The target was the sporulation inhibitor of replication protein SirA from Oceanobacillus.

Target sequence: MYTYSIFSVKSEIAVHYFYKTSVLFRFFKEFKECPRLTYLQLQYNYVIEPLQLSLVAAYLRSLTDDVNIEKKDKYIQIFWEGKSLTIYEDGHHIELTCSSIQEAEEFFFPILRNSPGFYFVINNRLNDYGWLSVKNNKLINNQIFFSYP

Starting minibinder sequence: MTIMEQIEALRQEAKAVARIFARYRDEMSDEGLEELIRRLEAIEARFYPLNDNANPAEVKLGWKVLEVINDGLNKIERELWRRARARGGGPPPR

Predicted structure:
Amino acid sequence: MYTYSIFSVKSEIAVHYFYKTSVLFRFFKEFKECPRLTYLQLQYNYVIEPLQLSLVAAYLRSLTDDVNIEKKDKYIQIFWEGKSLTIYEDGHHIELTCSSIQEAEEFFFPILRNSPGFYFVINNRLNDYGWLSVKNNKLINNQIFFSYP
Amino acid sequence: MTIMEQIEALRQEAKAVARIFARYRDEMSDEGLEELIRRLEAIEARFYPLNDNANPAEVKLGWKVLEVINDGLNKIERELWRRARARGGGPPPR
């Protein structure tokens, strides 16, 4: 089982930290550990761009009709084909759980590559991290696409 | 001191730690490097209460403090890992 944390980062922050990914990684790990602390939320909101959740759901439904969506108090869960995706409204980030790296790279990461924005990805099992479109092949299977907020 | 002035002072303290590491890295023991880590962590702990009610300008300056602290921690930890590898440790961290 692989769990990925995916953060939509403001373009000016992504440009500034493009080669300083370990700074973002350390901050996002601290935020995930204690997400309710006011000072972490304020700093988080400074760097985060809101996600467009409807695009994710629309893409998943275009791949299969067997998509189950469960809305909870603070997040939305989407289930399809033994995979799960959790989208946190308060944190504006995505938690993806899947059985293989190939599933993430074949079915989910292309959505984000074709969307505007800069996406920072953490593979929580391996503690690998980087920009979806510009890091080495552990998180990217095709090419760099790093042109838009 | 205003909140902005206090945050800026913490940024300068963190930069001073980073400069000590940059200047004296090869002369410092592992214990000395670990003390620099503790100093950065203490600066971070002093920073957080100032940010609890921060306005947008204070949040922006606060992120510059976190940048210096986290960059410093990463560099010092990388040097400690390099030294551990030189003593027969495993492969470098990612």
């Amino acid at each position: 089982m692989y769990t990925y944390s995916i953060f939509s980062v403001k373009s000016e922050i992504a440009v500034h930290y493009f080669y300083k990914t370990s700074v973002l990684f350390r901050f996002f790990k601290e935020f995930k550990e204690c997400p309710r602390l006011t000072y972490l939320q304020l700093q988080y909101n400074y760097v985060i761009e809101p996600l467009q959740l409807s695009l994710v759901a629309a893409y998943l439904r275009s791949l299969t009709d067997d998509v189950n969506i469960e809305k909870k108090d603070k997040y939305i869960q989407i289930f399809w084909e033994g995979k799960s995706l959790t989208i946190y409204e308060d944190g504006h980030h995505i938690e993806l759980t899947c059985s293989s790296i190939q599933e993430a790279e074949e079915f989910f990461f292309p959505i984000l590559r074709n969307s505007p924005g800069f996406y920072f990805v953490i593979n929580n099992r391996l503690n690998d991290y980087g920009w979806l479109s510009v890091k080495n092949n552990k998180l990217i299977n095709n090419q760099i696409f790093f042109s838009y907020p | 001191m205003t909140i902005m002035e206090q945050i800026e002072a913490l940024r300068q303290e963190a930069k001073a730690v980073a400069r000590i590491f940059a200047r004296y890295r090869d002369e410092m023991s592992d214990e000395g490097l670990e003390e620099l880590i503790r100093r950065l962590e203490a600066i971070e702990a002093r920073f957080y209460p100032l940010n609890d009610n921060a306005n947008p300008a204070e949040v922006k300056l606060g992120w510059k403090v976190l940048e210096v602290i986290n960059d410093g921690l990463n560099k010092i930890e990388r040097e400690l890992w390099r030294r551990a590898r030189a003593r027969g440790g495993g492969p470098p961290p990612r």

All structures and binding effects described here were computed, and experiments would be needed to confirm them.

The binder swap N70->Y, in helix 3, was predicted to bind far better than the starting design. The asparagine had rested against target V23 and R26, and the tyrosine kept these contacts while also reaching target F27. The added aromatic packing probably outweighed the loss of a hydrogen bond between binder E67 and target H16. This variant became the template, the design on which further swaps were made.

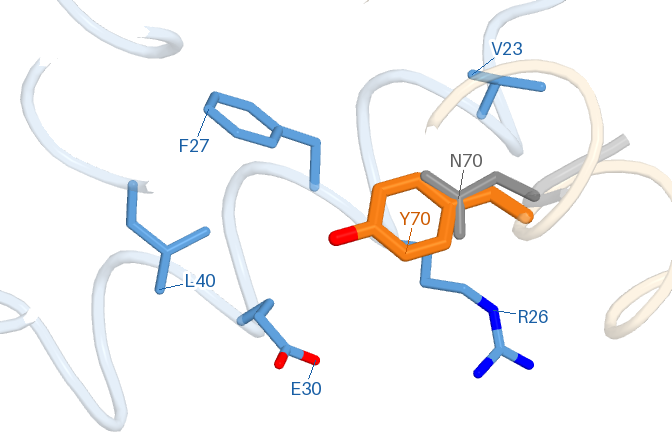
N70->Y beside target V23, R26, F27, E30 and L40, with the old side chain in gray, the new one in orange and target residues in blue. Only one of the repeated predictions is pictured each time, with dashes for its possible hydrogen bonds; the text follows the consensus of the predictions, so the two can differ.

E44->D, in binder helix 2, left predicted affinity essentially unchanged. The glutamate had sat near target E30, which is also negatively charged. The shorter aspartate avoided that pairing but only grazed target Y39. Easing the repulsion apparently offered little on its own, and E44 was retained.

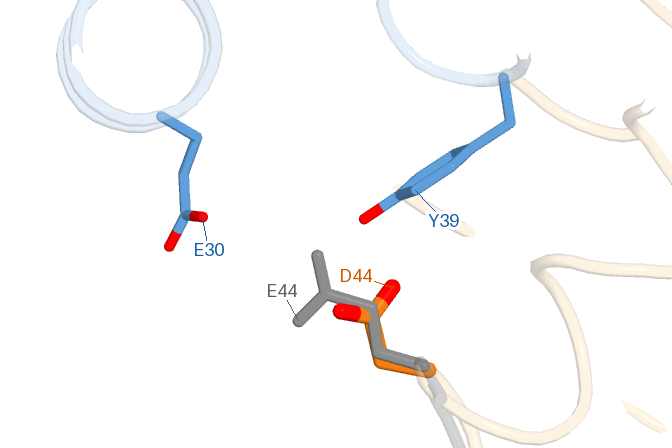
Binder swap E44->D with target E30 and Y39.

With N51->A, also in helix 2, the binder was expected to bind about as well as the template. Alanine stayed against target Y39 but gave up the asparagine's hydrogen bonds to the Y39 backbone and to target Q43, and binder W63 lost touch with target L24. Those hydrogen bonds may have brought little net benefit, since polar groups must shed water to form them. The swap was not carried forward.

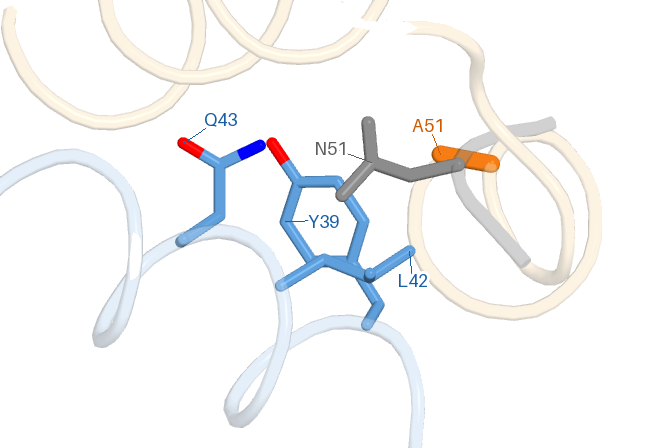
Binder swap N51->A near target Y39, L42 and Q43.

W63->H, in binder helix 3, was expected to reduce affinity sharply. The tryptophan had nestled among target Y17, L24, F27, Q43, Y46 and V47, with a hydrogen bond to Y17 and another from its backbone to Q43. With histidine, the binder could not be placed reliably on the target. A smaller, more polar ring probably suited this largely hydrophobic pocket poorly, and the template kept W63.

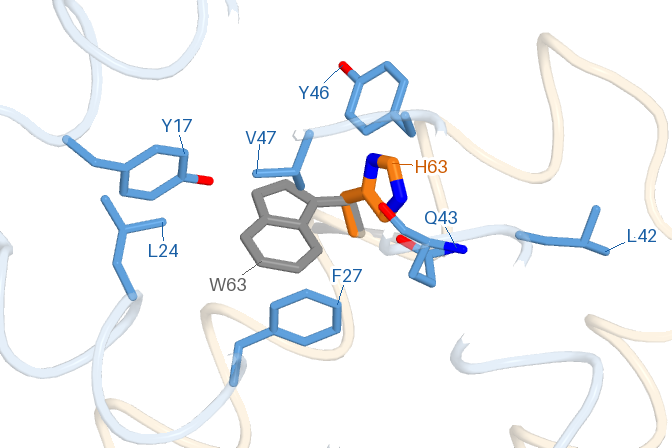
W63->H laid onto the template's pose, among target Y17, L24, F27, L42, Q43, Y46 and V47.

The helix 3 variant K60->I was predicted to bind worse and was set aside. Both lysine and isoleucine lay against target Y46, so the contacts did not explain the difference. A more hydrophobic side chain was not automatically a better partner for this aromatic ring.

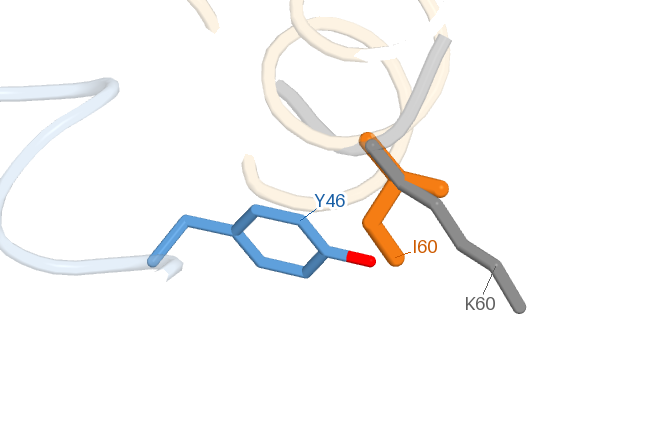
Binder swap K60->I next to target Y46.

Reduced affinity was also expected for L73->G, further along the same binder helix. Leucine had leaned on target R26, whereas glycine hardly reached it, and neighbouring binder N74 lost a hydrogen bond to target S22. The likely costs were less packing against the long arginine side chain and the low helix propensity of glycine. L73 stayed in the template.

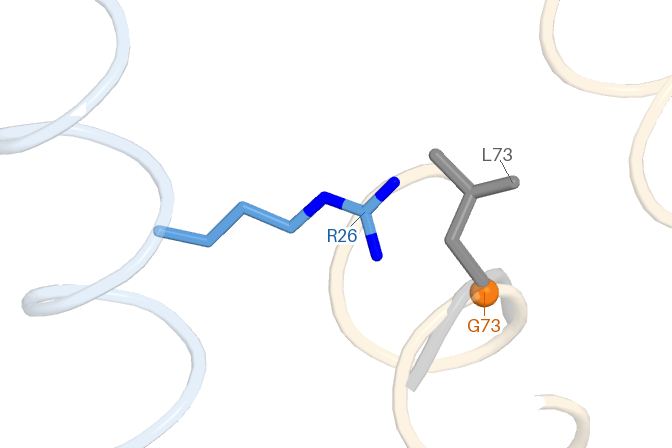
Binder swap L73->G next to target R26.

E77->N, in binder helix 3, was predicted to bind much worse and was not adopted. The glutamate had formed a salt bridge with target R26, while the neutral asparagine made no lasting contact with the target. The size of the drop suggested that pairing with the charge of R26 was an important part of the interface.

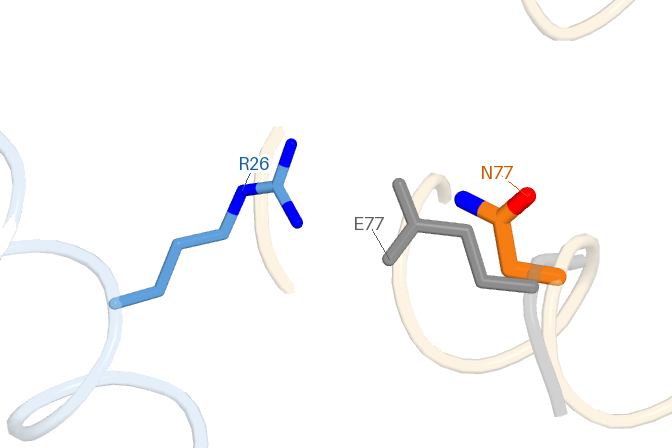
Binder swap E77->N with target R26.

For the binder swap W63->N, the prediction was a large reduction in affinity. No dependable bound arrangement emerged, so there were no new contacts to compare. Asparagine, being small and polar, presumably could not replace the broad nonpolar surface that tryptophan had offered to target L24, F27, V47 and their neighbours. The template was unchanged.

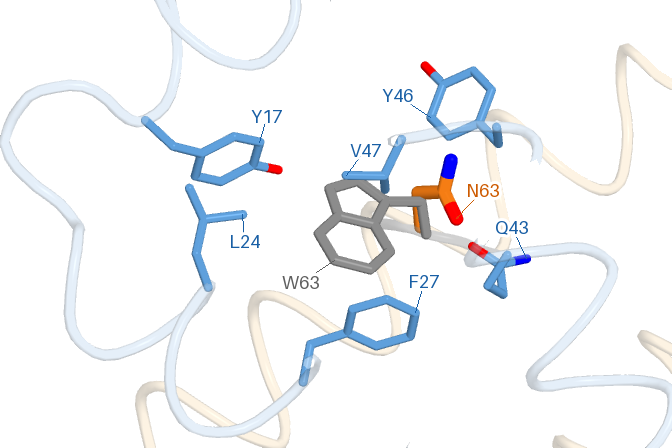
W63->N overlaid on the template's pose, with target Y17, L24, F27, Q43, Y46 and V47.

The W63->V variant was likewise predicted to bind far worse, and its position on the target remained uncertain. Valine preserved the hydrophobic character of the site, but its short, branched side chain probably could not span the pocket lined by target Y17, F27 and Y46. Hydrophobicity without reach seemed insufficient, and the swap was dropped.

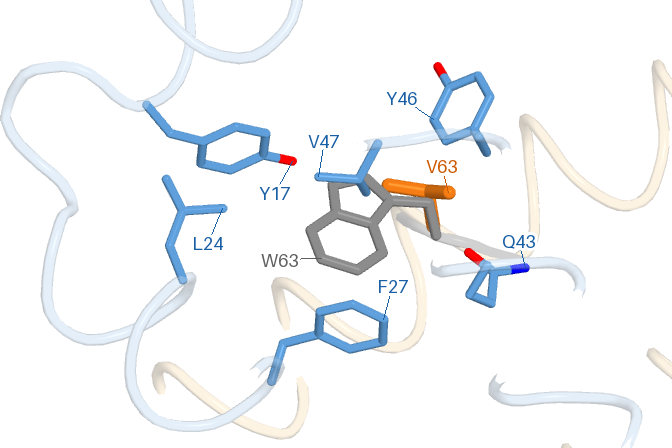
W63->V superimposed on the template's pose, with target Y17, L24, F27, Q43, Y46 and V47.

L66->Y, in binder helix 3, was expected to reduce affinity greatly. Tyrosine retained the leucine's contacts with target F27 and Q43 and added target Y39. Elsewhere, binder E67 regained its hydrogen bond to target H16, while binder N51 lost its bonds to the target Y39 backbone and Q43. Because N51->A had shed those bonds at no evident cost, a likelier cause was that the bulkier, hydroxyl-bearing ring fitted poorly into the leucine's space. L66 was kept.

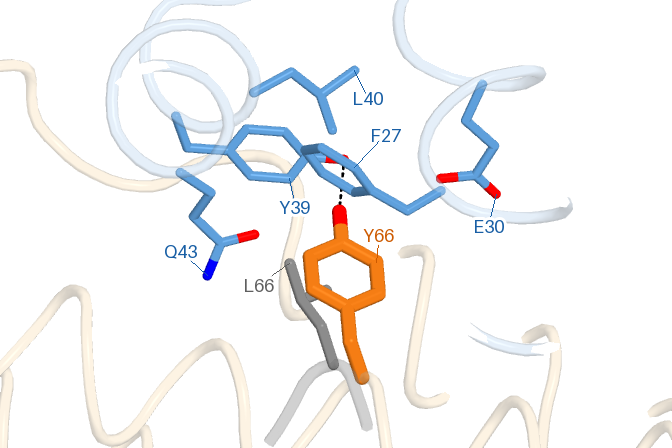
Binder swap L66->Y among target F27, E30, Y39, L40 and Q43.

Enlarging the binder's ring with Y70->W gave a variant predicted to bind far worse than the template. Tryptophan still met target R26 and F27 but no longer touched V23, and the hydrogen bonds from binder N51 again disappeared. Together with the earlier gain over asparagine, this suggested a site that accommodated the tyrosine ring more readily than a wider indole. The template retained Y70.

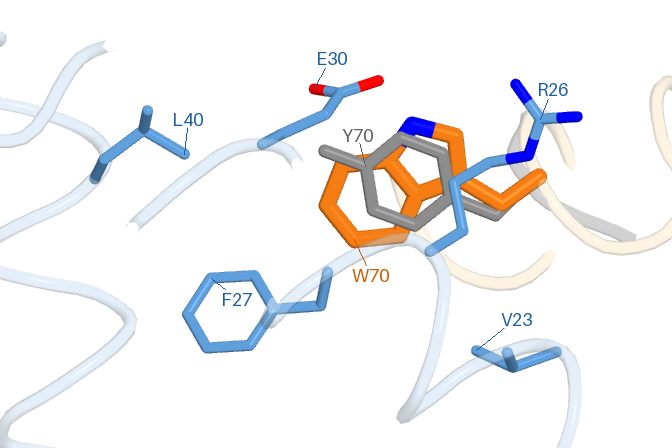
Binder swap Y70->W beside target V23, R26, F27, E30 and L40.

N51->M, in binder helix 2, made no appreciable difference to expected affinity and was not taken forward. Like alanine, methionine lay against target Y39 without the asparagine's hydrogen bonds. Binder E67 gained a hydrogen bond to target H16, and the backbone of binder V59 lost one to target Q43. Position 51 thus appeared tolerant of both size and polarity.

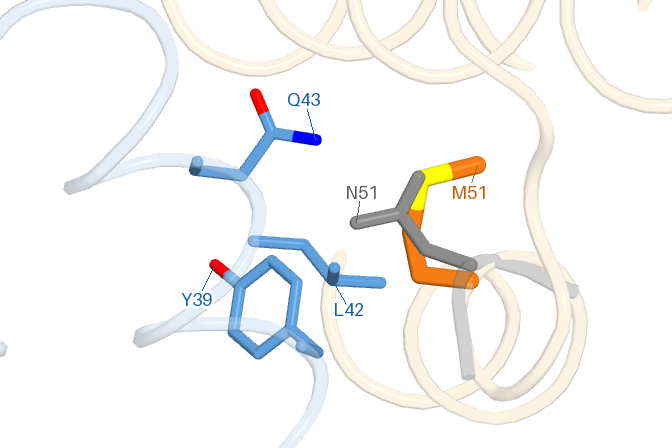
Binder swap N51->M near target Y39, L42 and Q43.

The binder charge reversal E77->R was expected to reduce affinity severely. It replaced the salt bridge to target R26 with two positive charges close together, and R26 also lost its packing with binder L73 and its hydrogen bond with binder N74. Since a neutral and a basic residue had both fared badly here, the negative charge was probably what mattered. E77 remained.

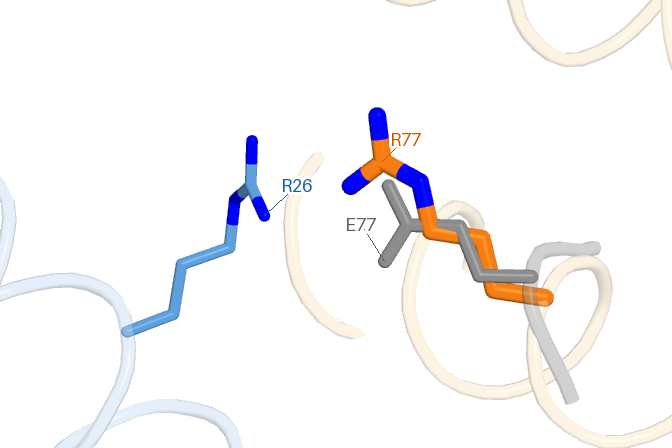
Binder swap E77->R with target R26.

W63->F, in binder helix 3, was predicted to bind better. Phenylalanine gave up the hydrogen bond to target Y17 but still touched target Y17, L24, F27, Q43, Y46 and V47, and its backbone still bonded to Q43. Binder E67 also came into contact with target V23. The pocket therefore seemed to favor a sizeable hydrophobic aromatic ring without needing the indole's hydrogen bond. This variant became the template, now carrying W63->F/N70->Y.

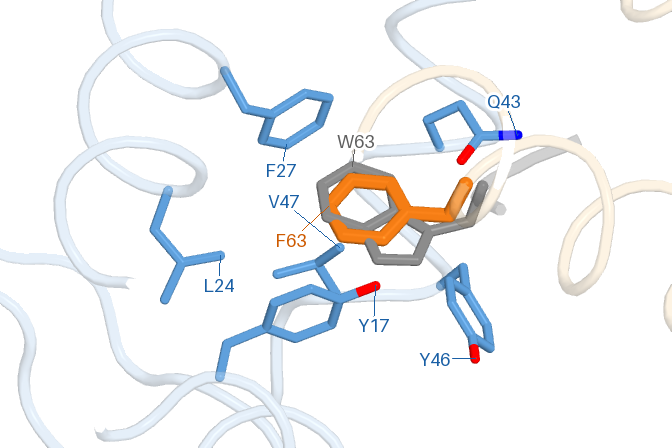
Binder swap W63->F among target Y17, L24, F27, Q43, Y46 and V47.

Y48->A, in binder helix 2, was expected to enhance affinity further. Alanine lost the tyrosine's hydrogen bond to target Y39 but stayed in contact with that residue. Binder E44 now rested against Y39 and hydrogen-bonded to it, and was no longer close to the like charge of target E30. Removing the large ring may have let E44 settle more favorably, although contacts from binder V59 to target L42 and from binder Y70 to target V23 were lost. The swap was added to the template.

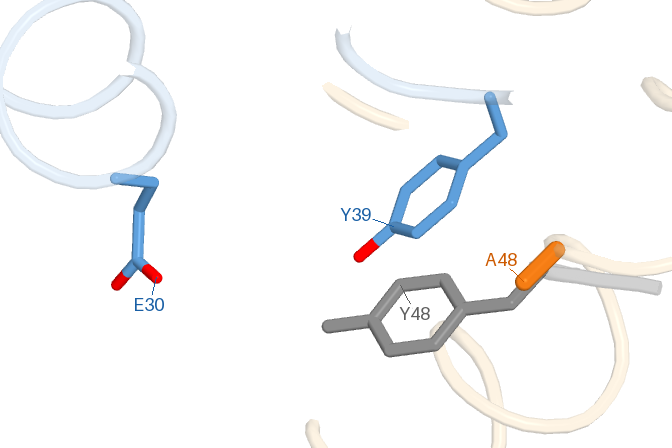
Binder swap Y48->A with target E30 and Y39.

On this template, F63->G was predicted to bind far worse and was discarded. Glycine removed the whole ring that had sat among target Y17, F27, Y46 and their neighbours, and no trustworthy complex was obtained. An empty pocket, perhaps compounded by a more flexible helix 3, would fit the pattern of the other small residues tried here.

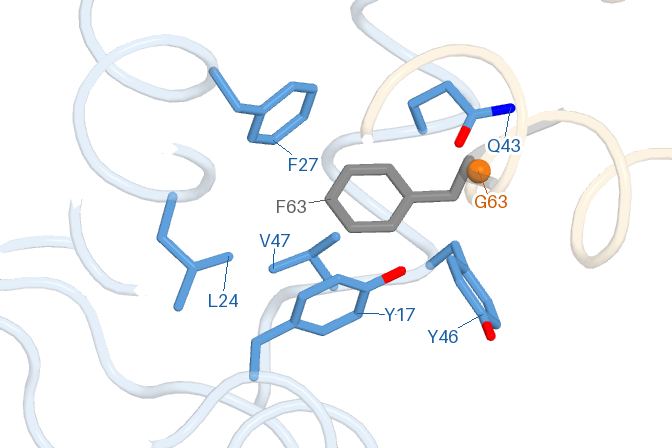
F63->G laid onto the template's pose, with target Y17, L24, F27, Q43, Y46 and V47.

Predicted binding was about the same after R94->H, at the end of the binder's C-terminal loop. Arginine had lain against target N127, whereas histidine only brushed it. This contact apparently contributed little, and R94 was left in place.

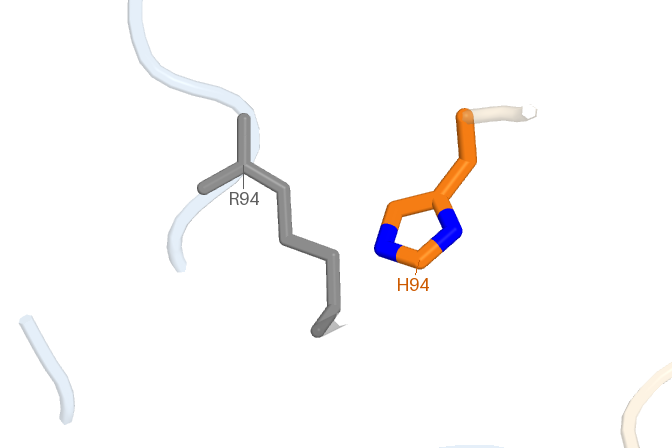
R94->H with the earlier binder laid onto the new pose, where no target residue was near enough to be drawn.

The best design overall was Y48->A/W63->F/N70->Y. It was predicted to bind far better than the starting design, and its interface was modelled with confidence.

Final minibinder sequence: MTIMEQIEALRQEAKAVARIFARYRDEMSDEGLEELIRRLEAIEARFAPLNDNANPAEVKLGFKVLEVIYDGLNKIERELWRRARARGGGPPPR

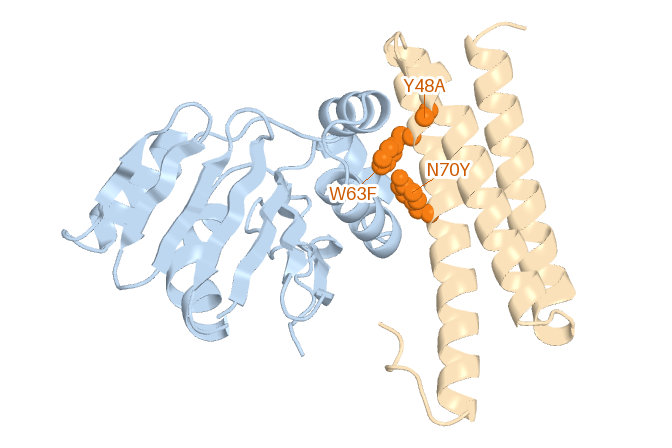
The final complex, with the target in pale blue, the binder in pale orange and side chains that differ from the start as orange spheres.

Taken together, the predictions favored a binder that engaged SirA mainly through helix 3. Binder position 63 called for a hydrophobic aromatic ring in the pocket around target L24, F27 and Y46, with phenylalanine ahead of tryptophan. Tyrosine was preferred at binder position 70, against target R26 and F27, as was glutamate at 77 to pair with R26. Leucines at binder positions 66 and 73 and lysine at 60 each outperformed the one alternative tried. Binder E67 and N74 supplied polar contacts but were never varied. On helix 2, alanine was favored over tyrosine at 48, beside target Y39, while binder positions 44 and 51 tolerated the swaps tested, as did 94 in the tail. The changes to avoid in the binder, according to the predictions, were small or polar residues at 63, bulkier rings at 66 or 70, isoleucine at 60, glycine at 73, and loss or reversal of the negative charge at 77.